Designing a nanobody against ferrous iron transport protein A

The target is ferrous iron transport protein A from Actinomadura.

Target sequence: MTAQTVTEQTTDEPETDKGVATIPGAQLRLGDVIDYPHGPAAITEMAALGYLTDALGPGSVVIKHARRAPRAIAGAQDVQVLLPRPREVA

Starting nanobody, numbered sequentially along the chain: QVQLVESGGGLVQAGGSLRLSCAASGSISSLDNIGWYRQAPGKERELVAAILIKIGRTYYADSVKGRFTISRDNAKNTVYLQMNSLKPEDTAVYYCAASDSLTGTDYWGQGTQVTVSS

Modelled complex:
């Protein structure tokens, strides 16, 4: 029986999921993955509602993650997102 | 830090009503949201209704719109779910849950069983 030695490849991809960026809430977009202390979560829905500017400032959004209640994020609030960010969706 | 305790679950006939309560032991004003989720056997947990604390708006799943009402009693630091016109498909364990505004950390209650008989 021939024994096969398998060397674990650490990476062929220099840009694996290693980084975190801090961005303002106003720059969030669909598919951004927020780096929560208890686990990352991707933004699956977003809405910019007219009354948010009065309540939370310009650029504010309501975001949603899968199976969780929506969150209102102020436009100026710093948010930690995983890198690389997903491709921008217009 | 917030602790959440549900009450008010039980057995009810289809077409009936129940009112669930969620008593919070910490400040609700520091939360992004507080609301209700449910999980039936063999199904994934789903959001039912929530209050977005910072903006004072409510959210409802399509399956409960017009039948369920979420409300808040600031004096009692309590959130309610009034469930009317109950259907057998509303049978589930109902959980109160909230998200912290700074970290997004979720806090969950122990759950309360709602059973709707046909």

Every structure and binding effect here is computed, not measured.

1. What effect does K54F have on binding? An unfavourable one: predicted binding suffers, and the starting design remains the current lead. K54, in the binder's CDR2 loop, rests against target L56. Phenylalanine might seem a natural partner for leucine, but the candidate cannot be placed reliably on the target, so the loss is unexplained.

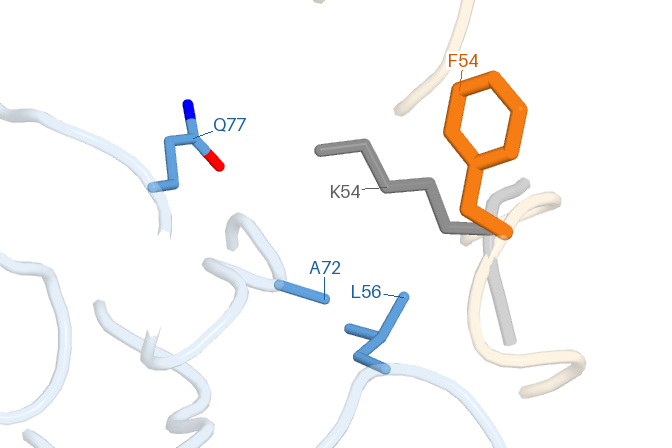
K54F overlaid on the earlier design's pose, with the old side chain gray, the new one orange, and target L56, A72 and Q77 blue. Dashes in these pictures mark polar contacts in a single prediction; the text follows the consensus of the predictions, so the two can differ.

2. Are D32W and D106E together harmful or helpful? Very harmful, the prediction says. Binder D32 in CDR1 forms a salt bridge with target R71, as does binder D106 in CDR3 with target R68. The new contacts are uncertain, but removing one charge and moving the other outward could disturb both pairings.

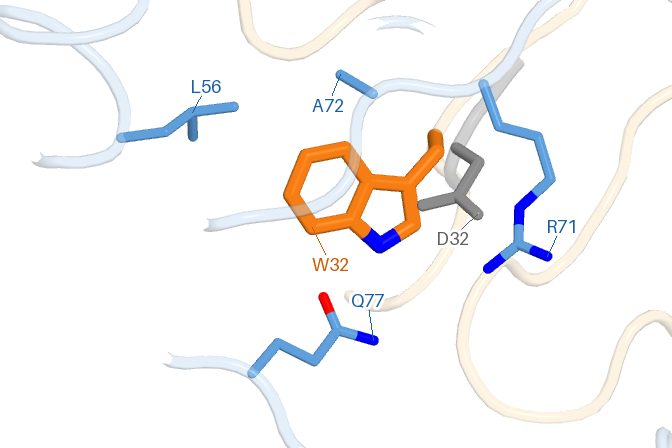
D32W with target L56, R71, A72 and Q77.

3. What happens to binding with G104Y? It is predicted to be roughly unchanged, so glycine stays. The backbone of this CDR3 glycine hydrogen-bonds to target R68. Tyrosine instead lies against target Y36, bonds through its backbone to target H38, and hydrogen-bonds to the backbone of target D78. The gains may simply offset the loss.

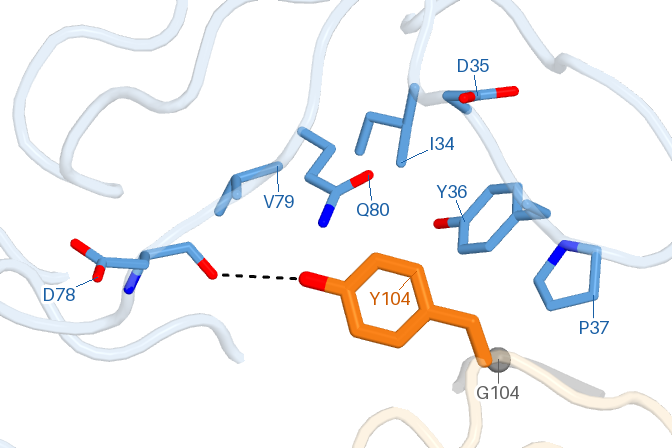
G104Y with target residues including Y36, P37 and D78.

4. How does a candidate with N33L and R57F compare with the current lead? It is expected to underperform. Binder N33 touches target A69 and hydrogen-bonds to the backbone of target P70, while binder R57 meets target Y51. Leucine's side chain cannot make that bond, but with no dependable structure, either substitution could be responsible.

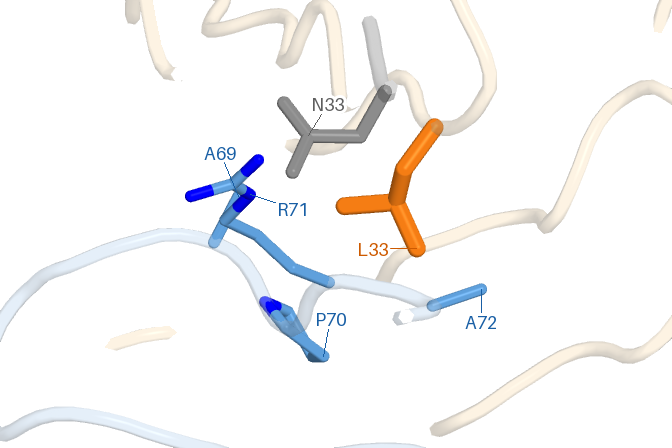
N33L beside target A69, P70, R71 and A72.

5. Would a candidate with G104D and D106W bind better or worse than the current lead? Worse, by prediction. Both original residues engage target R68, G104 through its backbone and D106 through a salt bridge. The new arrangement is unclear, but tryptophan cannot keep that bridge, and an aspartate at 104 apparently does not compensate.

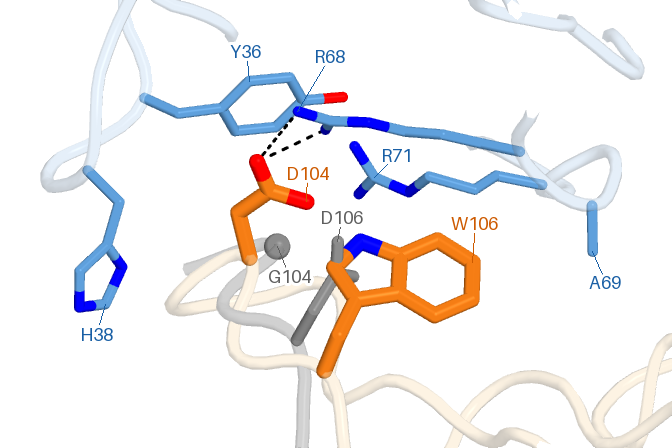
G104D and D106W with target Y36, H38, R68, A69 and R71.

6. What is the effect of pairing N33L with L52W? Strongly unfavourable: modelled binding drops a long way. Binder L52 fits against target V62 and P70, where tryptophan may be too bulky, and N33L again removes a hydrogen-bonding side chain. No trustworthy structure emerges to confirm either idea.

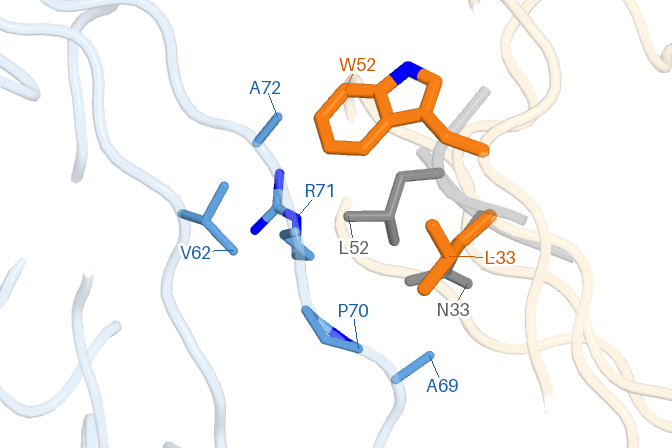
L52W and N33L overlaid on the earlier pose, with target V62 and A69 to A72.

7. Do I55L and T105S help or harm the complex? They are predicted to harm it badly. Binder I55 nestles among target Y51, L52, L56 and A72, while binder T105 touches and hydrogen-bonds to target H38. Both substitutions keep the general chemistry but alter the shape, which may spoil a close fit, though the resulting contacts are unknown.

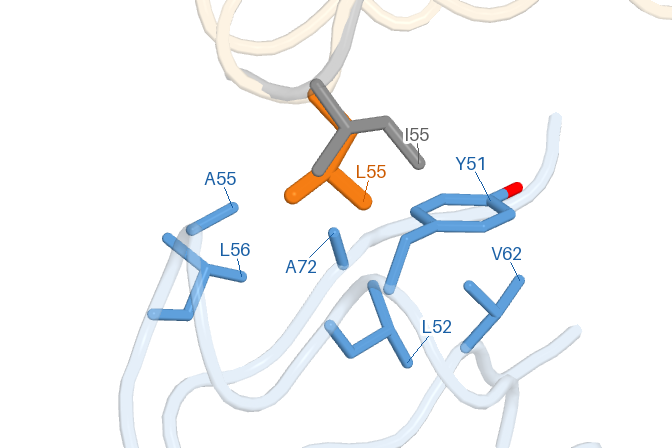
I55L overlaid on the earlier pose, with target residues including Y51, L52, L56 and A72.

8. What happens if we go with L52F alone? Predicted binding gets much weaker, and the candidate has no well-defined position on the target. Phenylalanine is hydrophobic like the leucine it replaces, so the likely problem is fitting a large, flat ring against target V62 and P70. That would also fit the result with tryptophan.

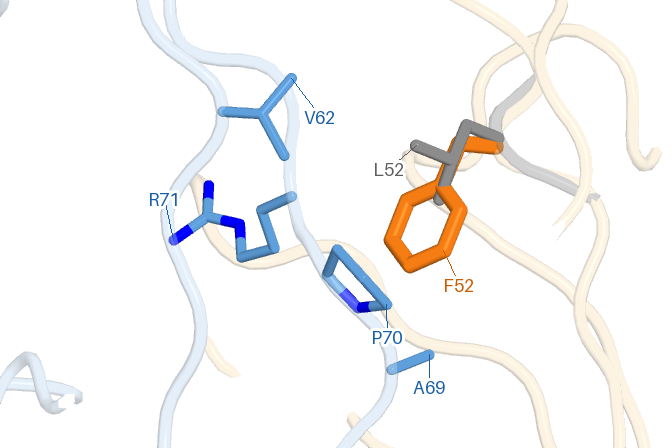
L52F overlaid on the earlier pose, with target V62, A69, P70 and R71.

9. How do N33F and Y59E affect this binder? It is expected to fall far short of the current lead. Both original residues engage target P70, N33 by a hydrogen bond to its backbone and Y59 by lying against it. The candidate's geometry is unresolved, but losing either the amide or the aromatic ring could loosen that hold.

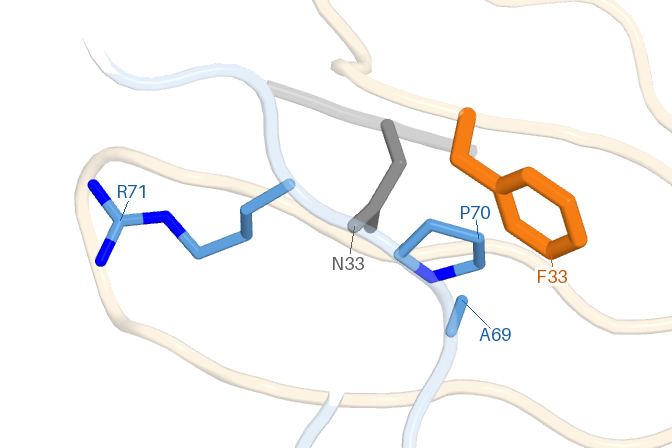
N33F beside target A69, P70 and R71.

10. Would R57Y with T105F bind better or worse than the current lead? Better, according to the prediction, and both are carried forward. Binder position 57 trades target Y51 for target L49, a suitably nonpolar partner for a ring. Binder F105 stays against target H38 without threonine's hydrogen bond. Elsewhere, binder L52 gains target R71 and A72, while binder E44 and I55 lose their packing against target R67 and A72, respectively. Neither substitution can be credited alone.

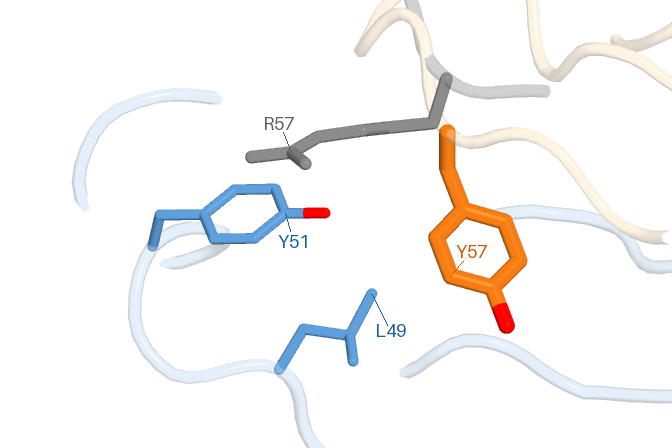
R57Y with target L49 and Y51.

11. What effect does Y59R have? A very unfavourable one on computed binding. In the current lead, binder Y59 leans on target K64 and P70. Arginine's placement is uncertain, but it removes a ring suited to proline and may bring positive charge close to the lysine.

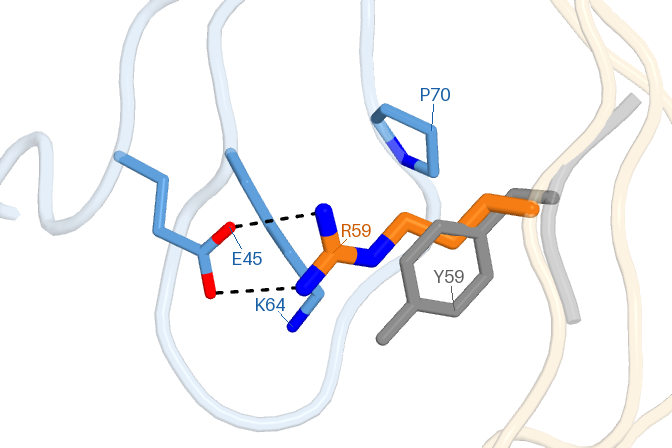
Y59R with target E45, K64 and P70.

12. Is N33V harmful or helpful? It is modelled as severely harmful, with no reliable bound arrangement. Valine is close to asparagine in size, but its side chain cannot hydrogen-bond to the backbone of target P70. Losing that bond is a plausible common thread with the leucine and phenylalanine candidates.

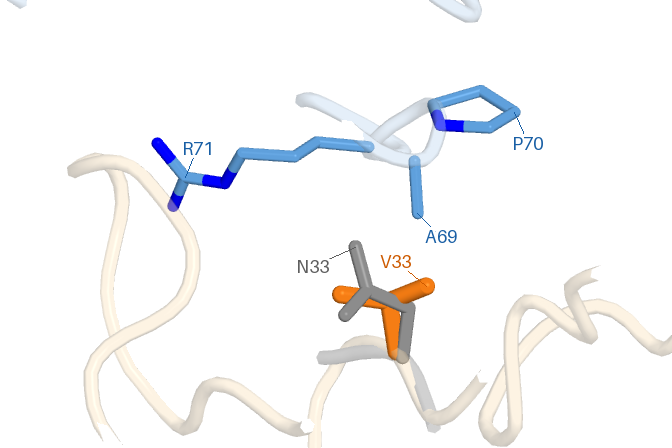
N33V overlaid on the earlier pose, with target A69, P70 and R71.

13. What happens to binding with Y57F and G104L? It is predicted to weaken. Binder Y57, next to target L49, loses its hydroxyl, and leucine replaces the flexible glycine whose backbone bonds to target R68. The structure is too uncertain to show which matters.

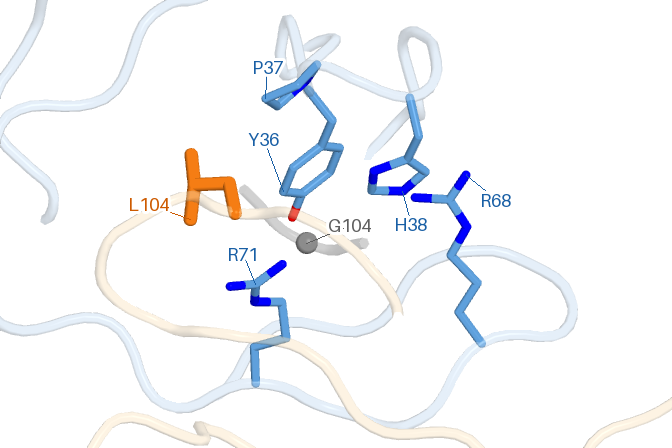
G104L with target Y36, P37, H38, R68 and R71.

14. How does a candidate with D32N and L102Y measure up? It is expected to outperform the current lead, and takes its place. Binder N32 gives up the salt bridge to target R71 but stays against it, and hydrogen-bonds to the backbone of target A72. Binder position 102 goes from grazing target R71 to grazing target Q77. Binder S99 and the backbone of D100 gain hydrogen bonds to target R71, while binder G104 loses its bond to target R68. This rearranged network may explain the gain, though the substitutions' shares cannot be separated.

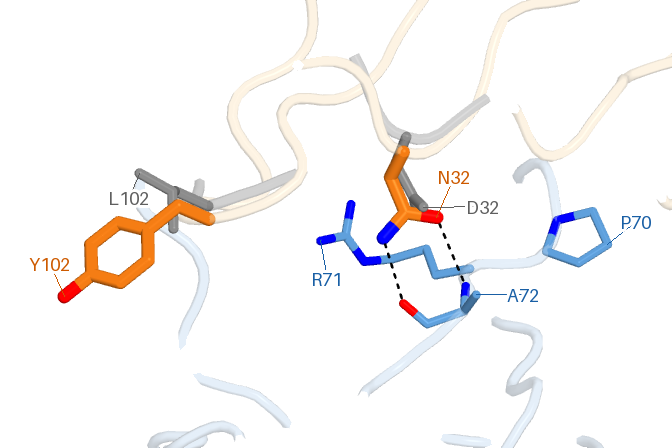
D32N and L102Y with target P70, R71 and A72.

15. Would G104L alone bind better or worse than the current lead? Worse, as computed. The glycine's backbone now hydrogen-bonds to target H38, and leucine exchanges that bond for contact with target Y36. The larger tyrosine made both interactions and was neutral in the starting design, so the lost bond seems a likelier cause than bulk.

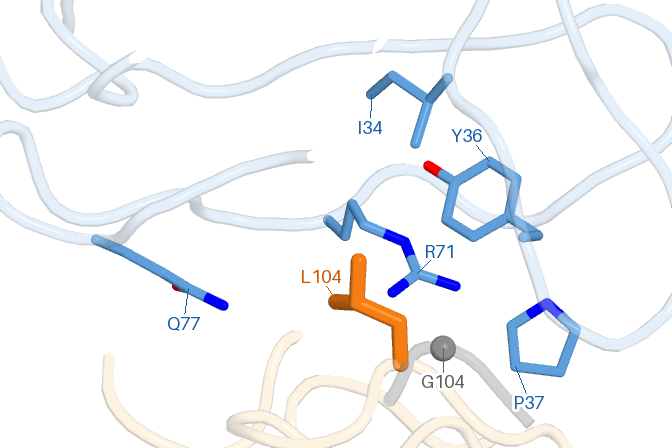
G104L with target I34, Y36, P37, R71 and Q77.

16. What is the effect of I55L by itself? Sharply unfavourable for predicted binding. Binder I55 sits against the target's helical Y51, L52 and L56. Leucine only moves a branch point, yet the candidate cannot be positioned with confidence. As candidate 7 hinted, isoleucine's particular shape appears to matter.

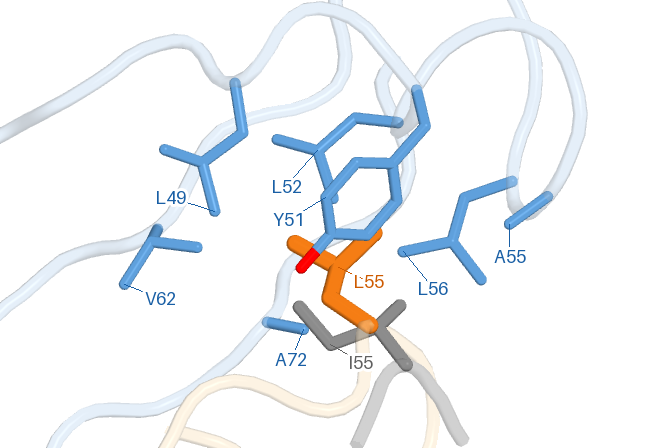
I55L overlaid on the earlier pose, with target residues including Y51, L52, A55 and L56.

17. Are Y57R and Y102I helpful or harmful together? Highly harmful, by prediction. Binder position 57 loses the ring that meets target L49, while Y102 only brushes target Q77. That makes the reversion a tempting explanation, but the new contacts are undetermined, and isoleucine could also alter the CDR3 loop.

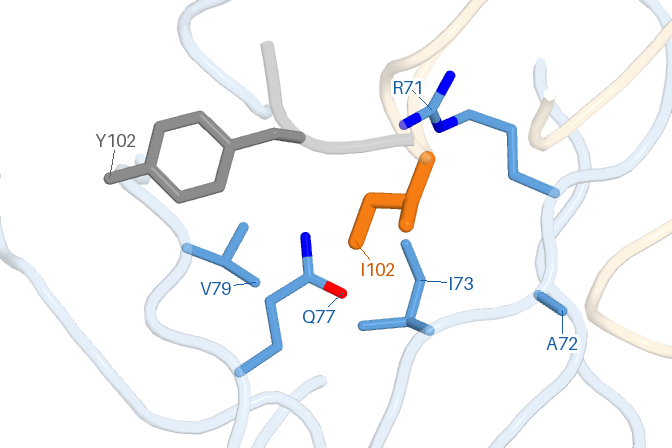
Y102I overlaid on the earlier pose, with target R71, A72, I73, Q77 and V79.

18. What happens if we go with F105Y? Predicted binding improves, and the substitution is kept. Binder F105 only skims target H38 in the current lead, whereas tyrosine settles against it. Binder L47 also gains contact with target R68, and binder A50 with target A69. No hydrogen bond is seen for the added hydroxyl, so the benefit may come from closer seating.

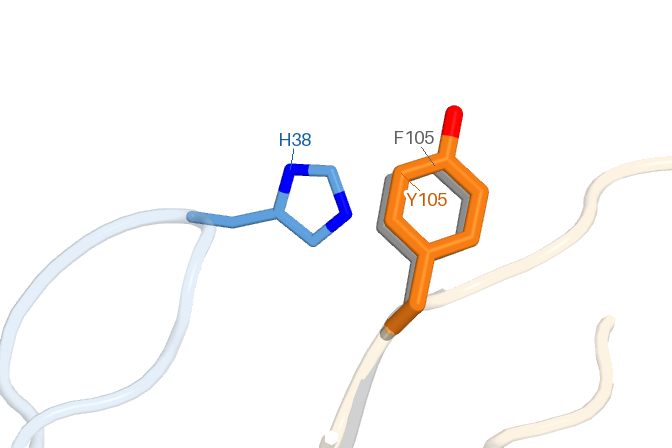
F105Y beside target H38.

The best design carries D32N, R57Y, L102Y and T105Y, and is predicted to bind far better than the starting nanobody, with a confidently modelled interface.

Final sequence: QVQLVESGGGLVQAGGSLRLSCAASGSISSLNNIGWYRQAPGKERELVAAILIKIGYTYYADSVKGRFTISRDNAKNTVYLQMNSLKPEDTAVYYCAASDSYTGYDYWGQGTQVTVSS

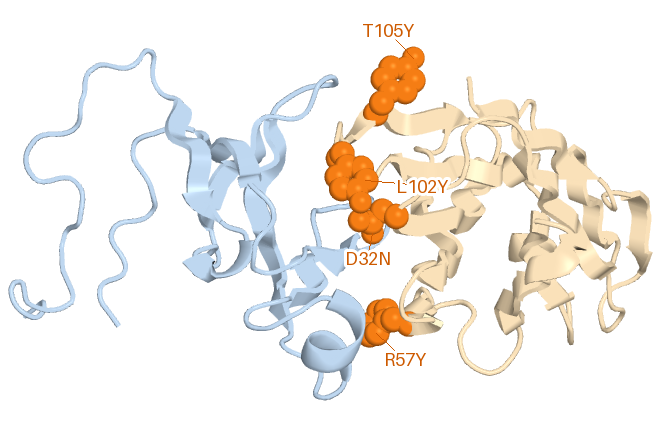
The final complex, with the target pale blue, the binder pale orange, and side chains that differ from the start as orange spheres.

What does this target want from a binder? The predictions favour hydrogen bonds to its backbone from A69 to A72, supplied by binder Y37, N33 and N32. Target R71 is met by binder S99 and the backbones of D100 and S101, while target R68 pairs with the acidic side chain of binder D106.

Around that polar core, they favour closely fitted aliphatic residues: leucine at binder position 52 against target V62 and P70, and isoleucine at 55 against the target's helix. Tyrosines suit binder position 57 by target L49, 59 by target K64 and P70, and 105 by target H38. Binder Y102 is retained, but its own contribution is unclear.

The predictions argue most strongly against a hydrophobic replacement for binder N33, a ring at 52, leucine at 55 and a charge at 59. Phenylalanine at 54 and leucine at 104 also carry a cost, and replacing D106 fared poorly, though it was only tried alongside other substitutions.